# Fitting antibody loops to an XRE-family regulator

A surface that mixes charged side chains, exposed backbone and small hydrophobic patches poses an awkward chemical problem. A binder has to cover the greasy parts while compensating any polar group it takes out of water. Here that surface belonged to an XRE-family transcriptional regulator from Conexibacter, possibly just one domain of it, and the binder was an antibody Fv.

Target sequence: MGTRTLDRRRLDSPHRNPLLERFGLAARRLREERGLTRDAVGVASGLSPVYIGNIERGEVNPTLLTQTRLATGLGIPLDALVAAAFGDDERDR

Starting design: VH: QVQLVESGGGSVQPGRSLRLSCEASGFTFGYSYDHWVRQPPGKGLEWVSSITSYNDKTAYADSVKGRFTISRDNARNSLYLQMNSLRLEDTAFYYCAKEILDVRKPGGYKYYWGQGTLVTVSS VL: QSVLTQPPSASGTPGQRVTISCSGSSSNIGSFAVYWYQQLPGTAPKLLIYRNDKRSSGVPDRFSGSRSGTSASLAISGLRSEDEADYYCAAQDLSIPPSTVFGTGTKVTVL

This is the structural model for those sequences.
């Protein structure tokens, strides 16, 4: 099953993109496992805590640069963040 | 289980150098956040230095900046503290600690603490 | 460099509950997980609580941790004589990343 197309203005609809939801959940898990607040990640990444929350809920489609900043704020390289989200395809189900 | 073992402590005169090592006795997978922490005899714990595995970013307590250098060796699964220009106030037990984050699964965070090695600086 | 503030001592009789506070700031406890260390007399410190409220392996469930705002707390319920030790809190600090600040330490005495 491929990734659904997701319009930013419809992120809360029943047709939200499962890829964005998966990515956001992994980011939230890694932040919480290290005991970091969104404020702490925000300071380290240059992203606002509100925007980090939107990413974690799958409500926005972050650019490659934004994903890189988020990974830096989590203290891991971007490929590790992507692997946490998609390194086991069974998690897409 | 993983155990951390520190070595390289000893007695030295002020101005001399020592190199501490911390070796993990077991395989660990993940990104690590490694620390040296010291405790002067009869006193509290004091953070000394840290290093992040993915980009080798380091930080030092003000009291040791310019004199101590933290480093890692992935091949040996080792953490080091090079201590130069030692002073009387550097006398302490030195402990290593490792935080390991395995990003592949939930609950992949582990924390390990060593048993310590004594450094004594005296004339 | 900043430190986390703990009461210098706490005491109780066997079976009582003892609570140790740890006060910090938004740059440390307000932003990072709190760890607690137990140091028995004449021994190295050992990790007791990690990530605010998780017990390390082998730690009895009468030890519990919590974090709220810029403060943290360690509670020891059912106090026993073997709990007589020094207890330290710790957290990372945004002002010197990657860094850690330690609490001033609390000596727990069992009466």
């Amino acid at each position: 099953m491929g990734t659904r197309t997701l319009d930013r203005r419809r992120l809360d609809s029943p047709h939200r993109n499962p890829l964005l939801e998966r990515f956001g959940l992994a980011a939230r898990r890694l932040r919480e496992e290290r005991g970091l607040t969104r404020d702490a990640v925000g300071v380290a990444s240059g992203l606002s805590p509100v925007y980090i929350g939107n990413i974690e809920r799958g409500e926005v489609n972050p650019t490659l640069l934004t994903q890189t900043r988020l990974a830096t704020g989590l203290g891991i390289p971007l490929d590790a963040l992507v692997a946490a989200a998609f390194g086991d395809d069974e998690r897409d189900r | 289980q993983v155990q951390l073992v520190e070595s390289g402590g000893g007695s030295v005169q002020p101005g001399r150098s020592l190199r501490l090592s911390c070796e993990a006795s077991g395989f660990t997978f993940g990104y690590s956040y490694d620390h040296w922490v010291r405790q002067p005899p009869g006193k509290g714990l004091e953070w000394v230095s840290s290093i992040t595995s993915y980009n080798d970013k380091t930080a030092y307590a003000d009291s040791v900046k310019g004199r101590f250098t933290i480093s890692r060796d992935n091949a040996r699964n080792s953490l080091y503290l090079q201590m130069n220009s030692l002073r009387l106030e550097d006398t302490a037990f030195y402990y290593c600690a490792k935080e390991i984050l395995d990003v592949r699964k939930p609950g992949g965070y582990k924390y390990y603490w060593g048993q310590g090695t004594l450094v004594t600086v005296s004339s | 460099q900043s430190v986390l503030t703990q009461p210098p001592s706490a005491s109780g009789t066997p079976g009582q509950r003892v609570t140790i506070s740890c006060s910090g700031s938004s740059s440390n406890i307000g932003s990072f997980a709190v760890y607690w260390y137990q140091q028995l007399p004449g021994t190295a410190p050992k990790l007791l609580i990690y990530r605010n409220d998780k017990r390390s392996s082998g730690v009895p469930d009468r030890f519990s941790g919590s974090r709220s705002g810029t403060s943290a707390s360690l509670a020891i319920s059912g106090l026993r004589s073997e709990d007589e030790a020094d207890y330290y809190c710790a957290a990372q600090d945004l002002s010197i990343p990657p860094s850690t600040v330690f609490g001033t330490g609390t000596k727990v005495t069992v009466l």

All structures and binding effects described here were computed by a prediction model, and none was measured in the laboratory. HC and LC mark the binder's heavy and light chains, each numbered sequentially, and residues without either label are the target's.

At the start, the HC loops covered the helical stretch from Arg29 to Arg34 and the patch around Gly75, Ile76 and Pro77. The LC met Glu33, the loop from Gly35 to Thr37, and Ala40 and Val43. Each variant was built on the best design so far, the incumbent, and compared with it.

1. LC p.Ser31Thr + p.Leu94Ser ranked lower than the starting design, which remained the incumbent. LC Ser31 in CDR-L1 had made a backbone hydrogen bond with Thr37, and LC Leu94 in CDR-L3 had covered Ala40 and Val43. The variant could not be placed reliably on the target. Trading leucine for a small polar residue plausibly cost hydrophobic contact, but neither substitution was tested alone.

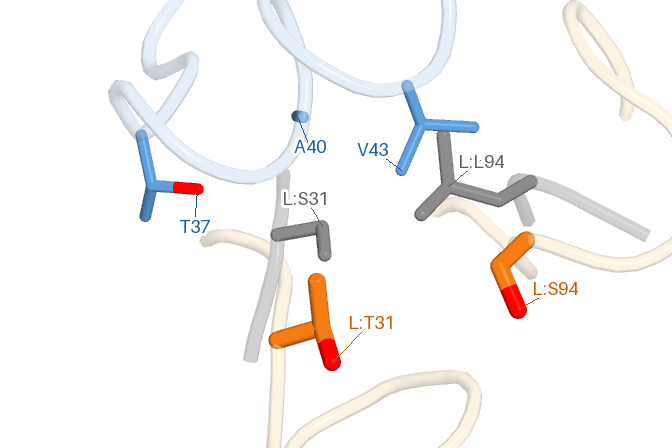
LC p.Ser31Thr + p.Leu94Ser overlaid on the earlier pose near Thr37, Ala40 and Val43, with old side chains gray, new ones orange and target residues blue. Each close-up shows one of several predicted models, with close polar atoms joined by dashes; the text goes by what most predictions agree on, which may be fewer bonds.

2. With HC p.Tyr109Ile, the modelled interface improved, giving a new incumbent. The CDR-H3 tyrosine had only grazed Glu33, and isoleucine grazed Glu33 and Arg34. HC Tyr31 gained a backbone hydrogen bond to Arg34 and HC Val103 reached Ile76, while HC Tyr33 lost its hold on Gly75. The smaller side chain may have let neighbouring loops resettle.

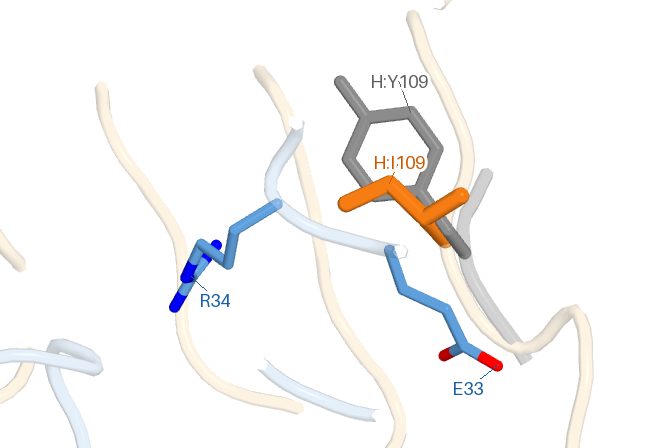
HC p.Tyr109Ile beside Glu33 and Arg34.

3. HC p.Pro106Asn was predicted to be helpful and was carried forward. This CDR-H3 proline had rested against Arg29, whereas asparagine touched Asp92. The backbone hydrogen bond to Arg29 passed from HC Lys105 to HC Arg104, and HC Tyr33 recovered Gly75, although the previous variant's new HC Tyr31 and HC Val103 contacts disappeared. Removing proline's rigid ring probably allowed a different loop shape.

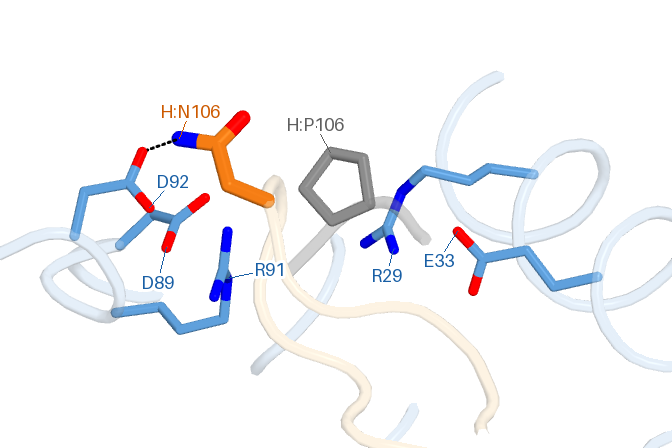
HC p.Pro106Asn with Arg29, Glu33 and Asp92.

4. Combining HC p.Tyr54Phe + LC p.Pro97Ile + LC p.Pro98Trp made the modelled interface deteriorate, so the incumbent stayed. In CDR-H2, phenylalanine kept tyrosine's contacts with Gly75, Ile76 and Pro77 and added Thr72. Neither CDR-L3 proline had steadily touched the target; isoleucine reached Val43, but tryptophan found no partner. LC Arg51 slipped off Gly35. The added contacts did not account for the decline, which may have reflected a disturbed CDR-L3.

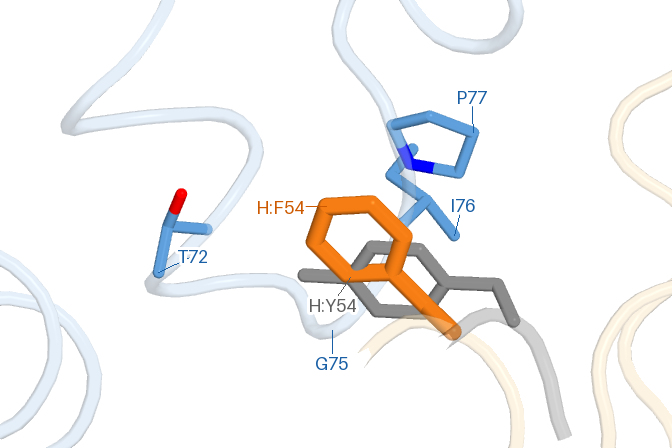
HC p.Tyr54Phe against Thr72, Gly75, Ile76 and Pro77.

5. On its own, LC p.Pro98Trp ranked far lower and was dropped. Neither residue made steady target contact, yet HC Tyr33 lost its hydrogen bond to Gly75 and LC Arg51 again left Gly35. The damage therefore looked indirect, perhaps because proline shaped the loop or tryptophan crowded its neighbours.

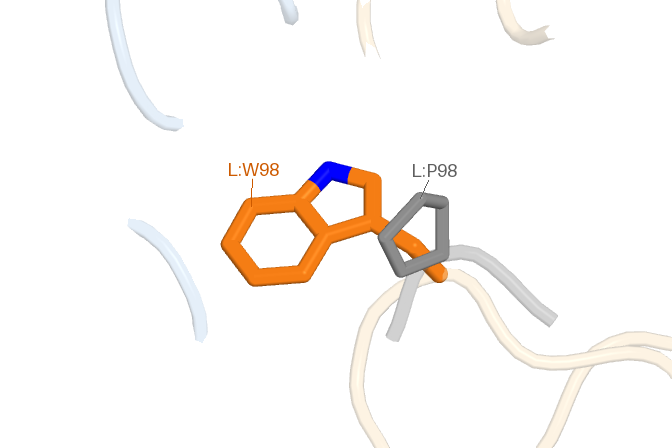
LC p.Pro98Trp, with no target residue close enough to draw.

6. HC p.Tyr54Phe + p.Asp56Gly was expected to be a stronger binder and became the incumbent. HC Phe54 again extended its reach to Thr72, and HC Val103 regained Ile76. HC position 56, also in CDR-H2, had no steady target contact before or after. A ring without a hydroxyl may suit this largely nonpolar patch, and glycine may have relaxed the loop, but the credit could not be divided.

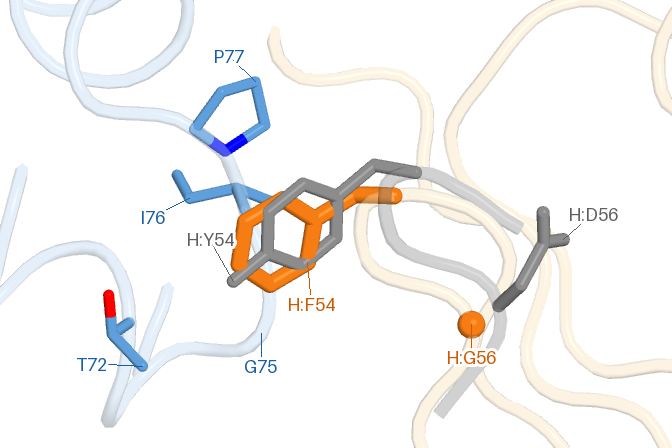
HC p.Tyr54Phe + p.Asp56Gly near Thr72, Gly75, Ile76 and Pro77.

7. Tried on this new background, LC p.Pro98Trp was predicted to be harmful and was not kept. This time tryptophan reached Gly75, which proline had not. That extra contact did not explain the result, which again suggested a structural role for proline.

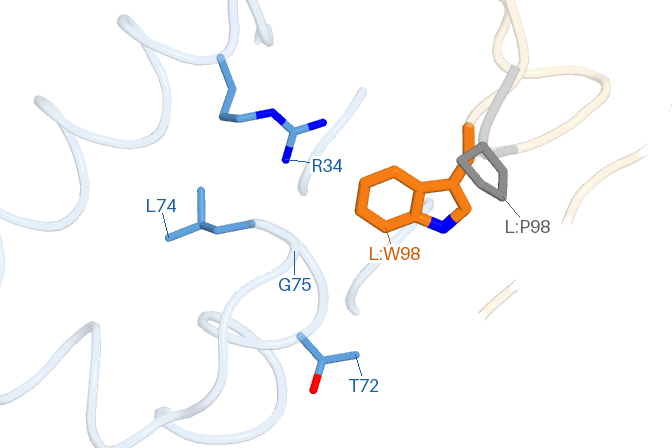
LC p.Pro98Trp near Arg34, Thr72, Leu74 and Gly75.

8. LC p.Asp93Glu ranked lower, leaving the incumbent in place. This CDR-L3 substitution kept the negative charge and added only a methylene group. Neither side chain steadily touched the target, so the contacts offered no explanation.

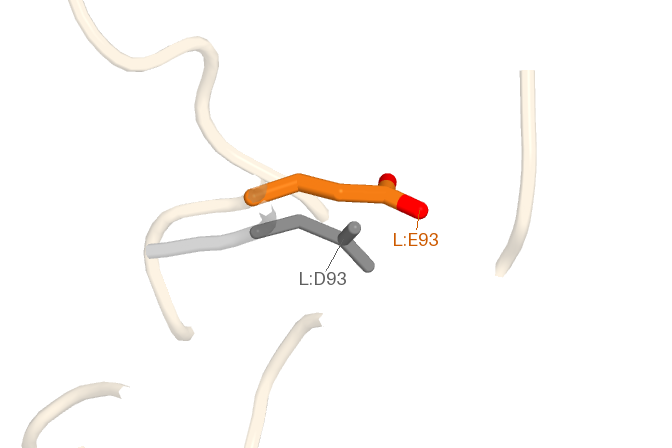
LC p.Asp93Glu, with no target residue in drawing range.

9. HC p.Ser32Gln + HC p.Ile109Thr + LC p.Gln92Gly improved the modelled interface, and all three were carried forward. Where isoleucine had merely brushed the target, HC Thr109 formed hydrogen bonds involving both the side chain and backbone of Glu33. HC Glu99 also gained packing and a salt bridge with Arg34. HC position 32 in CDR-H1 stayed out of steady contact, and LC Gly92 in CDR-L3 gave up glutamine's slight touch on Arg34 and Leu36. A small hydroxyl-bearing residue suits a carboxylate neighbour, though no variant isolated its contribution.

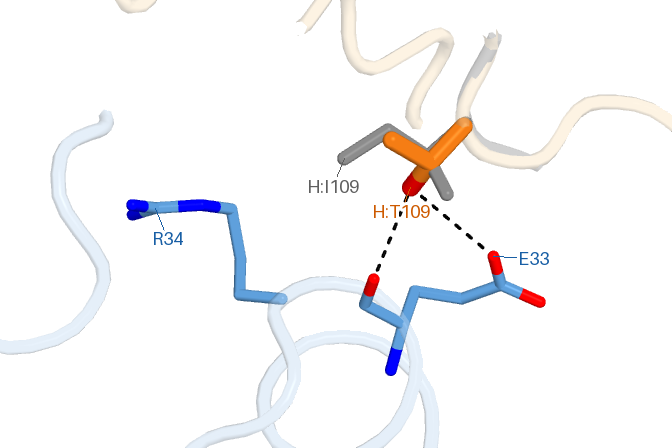
HC p.Ile109Thr beside Glu33 and Arg34.

10. HC p.Val103Trp was expected to be a weaker binder and was set aside. The CDR-H3 backbone still bonded to Arg29, but tryptophan lay against Ala80 and Ala83 instead of Leu30. Packing was also lost between HC Tyr31 and Ile76, HC Phe54 and Thr72, and HC Glu99 and Arg34. The large ring seemed to displace its neighbours.

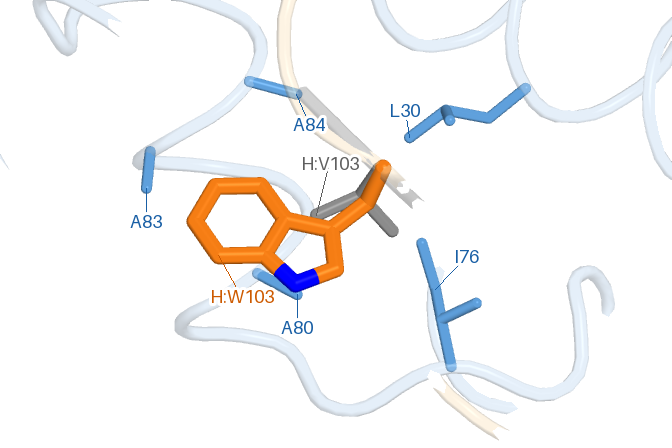
HC p.Val103Trp among Leu30, Ile76, Ala80, Ala83 and Ala84.

11. Under LC p.Ser31Asp, the modelled interface deteriorated and the incumbent held. Aspartate preserved serine's backbone bonds to Thr37 and added a side-chain hydrogen bond, but it brought a negative charge close to Asp39. Repulsion probably outweighed the new bond. HC Glu99 also lost its packing against Arg34.

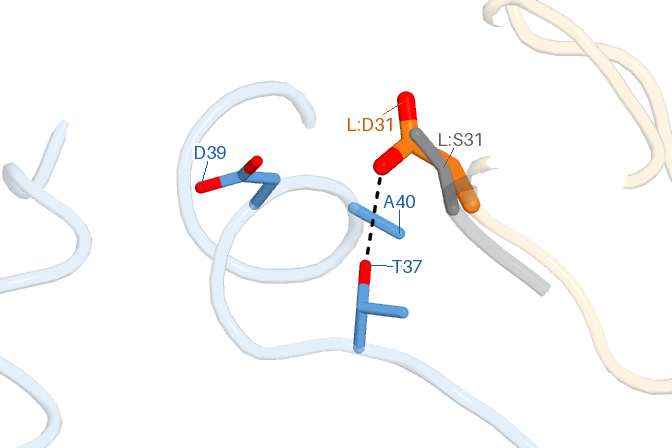
LC p.Ser31Asp near Thr37, Asp39 and Ala40.

12. HC p.Glu99Pro ranked far below the incumbent and was discarded. Glutamate, at the base of CDR-H3, had lain against Arg34 and paired with its charge. With proline, no dependable binding pose emerged. The lost salt bridge and a constrained backbone could both have contributed.

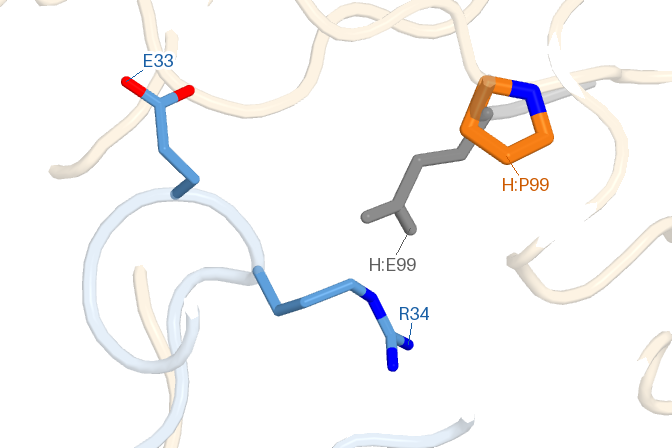
HC p.Glu99Pro overlaid on the earlier pose near Glu33 and Arg34.

13. HC p.Leu101Glu was predicted to be very harmful and went no further. This CDR-H3 leucine had nestled against Leu30 and Arg34, and the variant's placement on the target was uncertain. Although a nearby arginine might seem to invite an acid, burying a carboxylate beside Leu30 was probably costly.

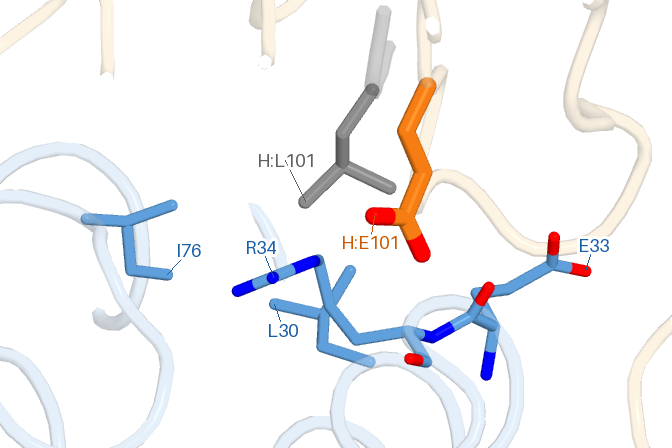
HC p.Leu101Glu overlaid on the earlier pose among Leu30, Glu33, Arg34 and Ile76.

14. With HC p.Phe54Leu, the modelled interface deteriorated sharply, so phenylalanine stayed. Leucine retained Ile76 and Pro77 but lost Thr72 and Gly75, and HC Glu99 no longer packed against Arg34. Hydrophobicity alone appeared insufficient. A flat ring, as in tyrosine or phenylalanine, can lie across the backbone that glycine leaves exposed.

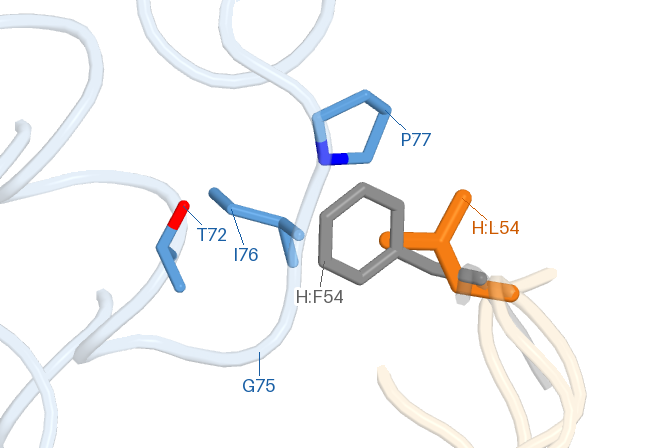
HC p.Phe54Leu against Thr72, Gly75, Ile76 and Pro77.

15. HC p.Tyr33Arg + LC p.Arg51Leu was expected to be a much weaker binder and was not adopted. HC Tyr33 in CDR-H1 had spanned Arg34 and Gly75, hydrogen bonding to the latter's backbone, whereas arginine made no steady contact. In CDR-L2, leucine still touched Glu33 but lost LC Arg51's salt bridge to it, its bond to the Glu32 backbone and its contact with Gly35. The HC Glu99 salt bridge and an HC Thr109 bond to Glu33 vanished too. Either substitution could have unravelled this polar network.

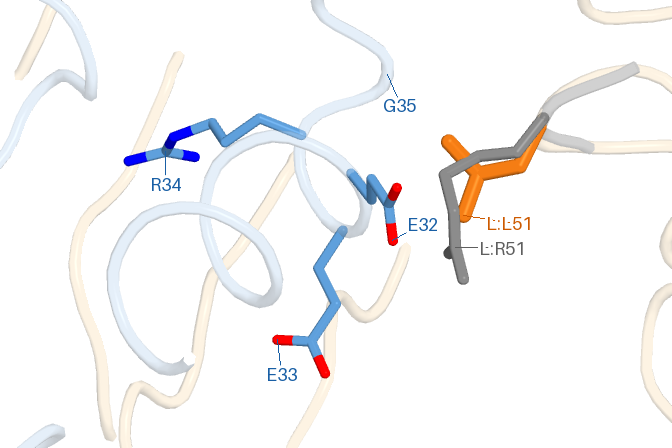
LC p.Arg51Leu beside Glu32, Glu33, Arg34 and Gly35.

16. HC p.Val103Leu + HC p.Arg104Lys + LC p.Gly30Leu ranked much lower, and the incumbent stood. HC Leu103 kept Leu30 and reached Ala80, but both HC positions lost their backbone hydrogen bonds to Arg29, with lysine only skimming Asp92. LC position 30 in CDR-L1 brushed Thr37 before and after. The substitutions were chemically conservative in CDR-H3, yet the set may have shifted that loop's backbone.

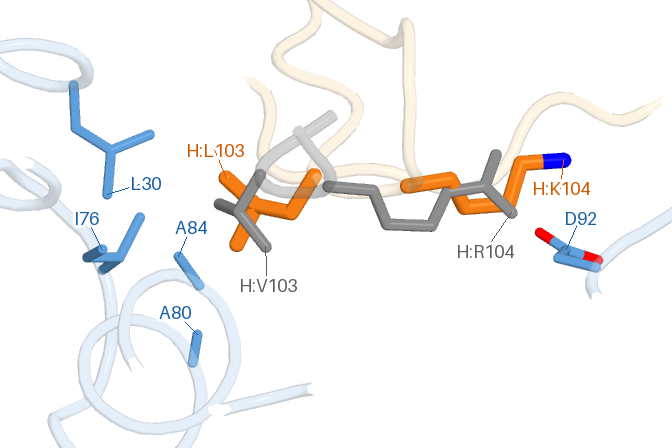
HC p.Val103Leu + p.Arg104Lys near Leu30, Ile76, Ala80, Ala84 and Asp92.

17. HC p.Thr52Ser + LC p.Tyr35Glu + LC p.Leu94Phe was predicted to be strongly harmful and was left behind. LC Phe94 covered Ala40 and Val43 as leucine had. The other substitutions removed light contacts, from HC Thr52 to Gly75 and from LC Tyr35 to Arg34 and Gly35. HC Leu101 lost Leu30, HC Thr109 lost a bond to Glu33, and LC Arg51 lost Gly35. Marginal residues may have been supporting the central ones, though no single cause could be identified.

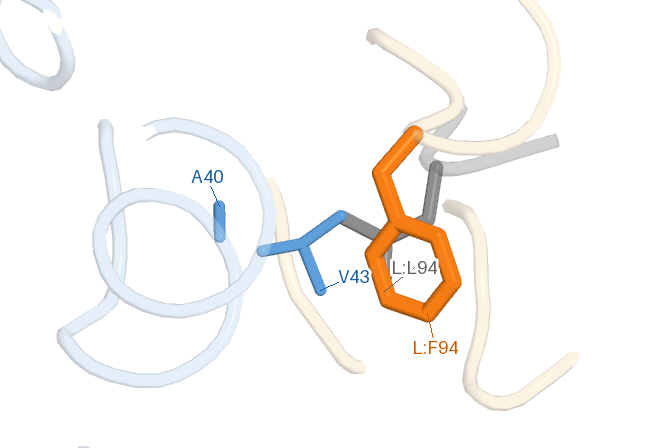
LC p.Leu94Phe against Ala40 and Val43.

The best design overall was variant 9, which ranked far higher than the start and had a confidently predicted interface. It carried HC p.Ser32Gln + p.Tyr54Phe + p.Asp56Gly + p.Pro106Asn + p.Tyr109Thr, together with LC p.Gln92Gly.

Final design: VH: QVQLVESGGGSVQPGRSLRLSCEASGFTFGYQYDHWVRQPPGKGLEWVSSITSFNGKTAYADSVKGRFTISRDNARNSLYLQMNSLRLEDTAFYYCAKEILDVRKNGGTKYYWGQGTLVTVSS VL: QSVLTQPPSASGTPGQRVTISCSGSSSNIGSFAVYWYQQLPGTAPKLLIYRNDKRSSGVPDRFSGSRSGTSASLAISGLRSEDEADYYCAAGDLSIPPSTVFGTGTKVTVL

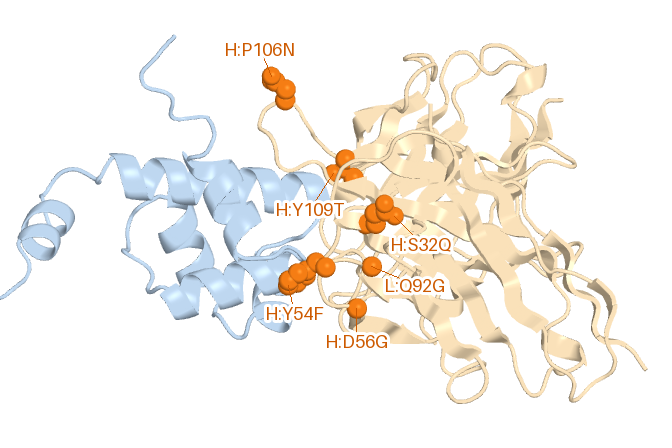
The whole final complex, with the target pale blue, the binder pale orange and side chains that differ from the start as orange spheres.

For this target, the predictions favored aromatic rings around Gly75, Ile76 and Pro77, supplied by HC Tyr31, HC Tyr33 and HC Phe54. They favored compact aliphatic side chains against Leu30, from HC Leu101 and HC Val103, and retained hydrophobic cover for Leu36, Ala40 and Val43 from LC Phe32 and LC Leu94. The charged helix was best met by complementary partners: an acid at HC 99 for Arg34, and arginine at LC 51 with a small hydroxyl side chain at HC 109 for Glu33. Backbone hydrogen bonds completed the fit, from HC 103 and 104 to Arg29 and from LC 31 and 33 to Thr37 and Gly35.

The predictions argued against an acid at HC 101 or near Asp39, a bulky ring at HC 103, leucine at HC 54 and proline at HC 99. They also favored keeping LC Asp93 and LC Pro98, even though neither made steady contact with the target.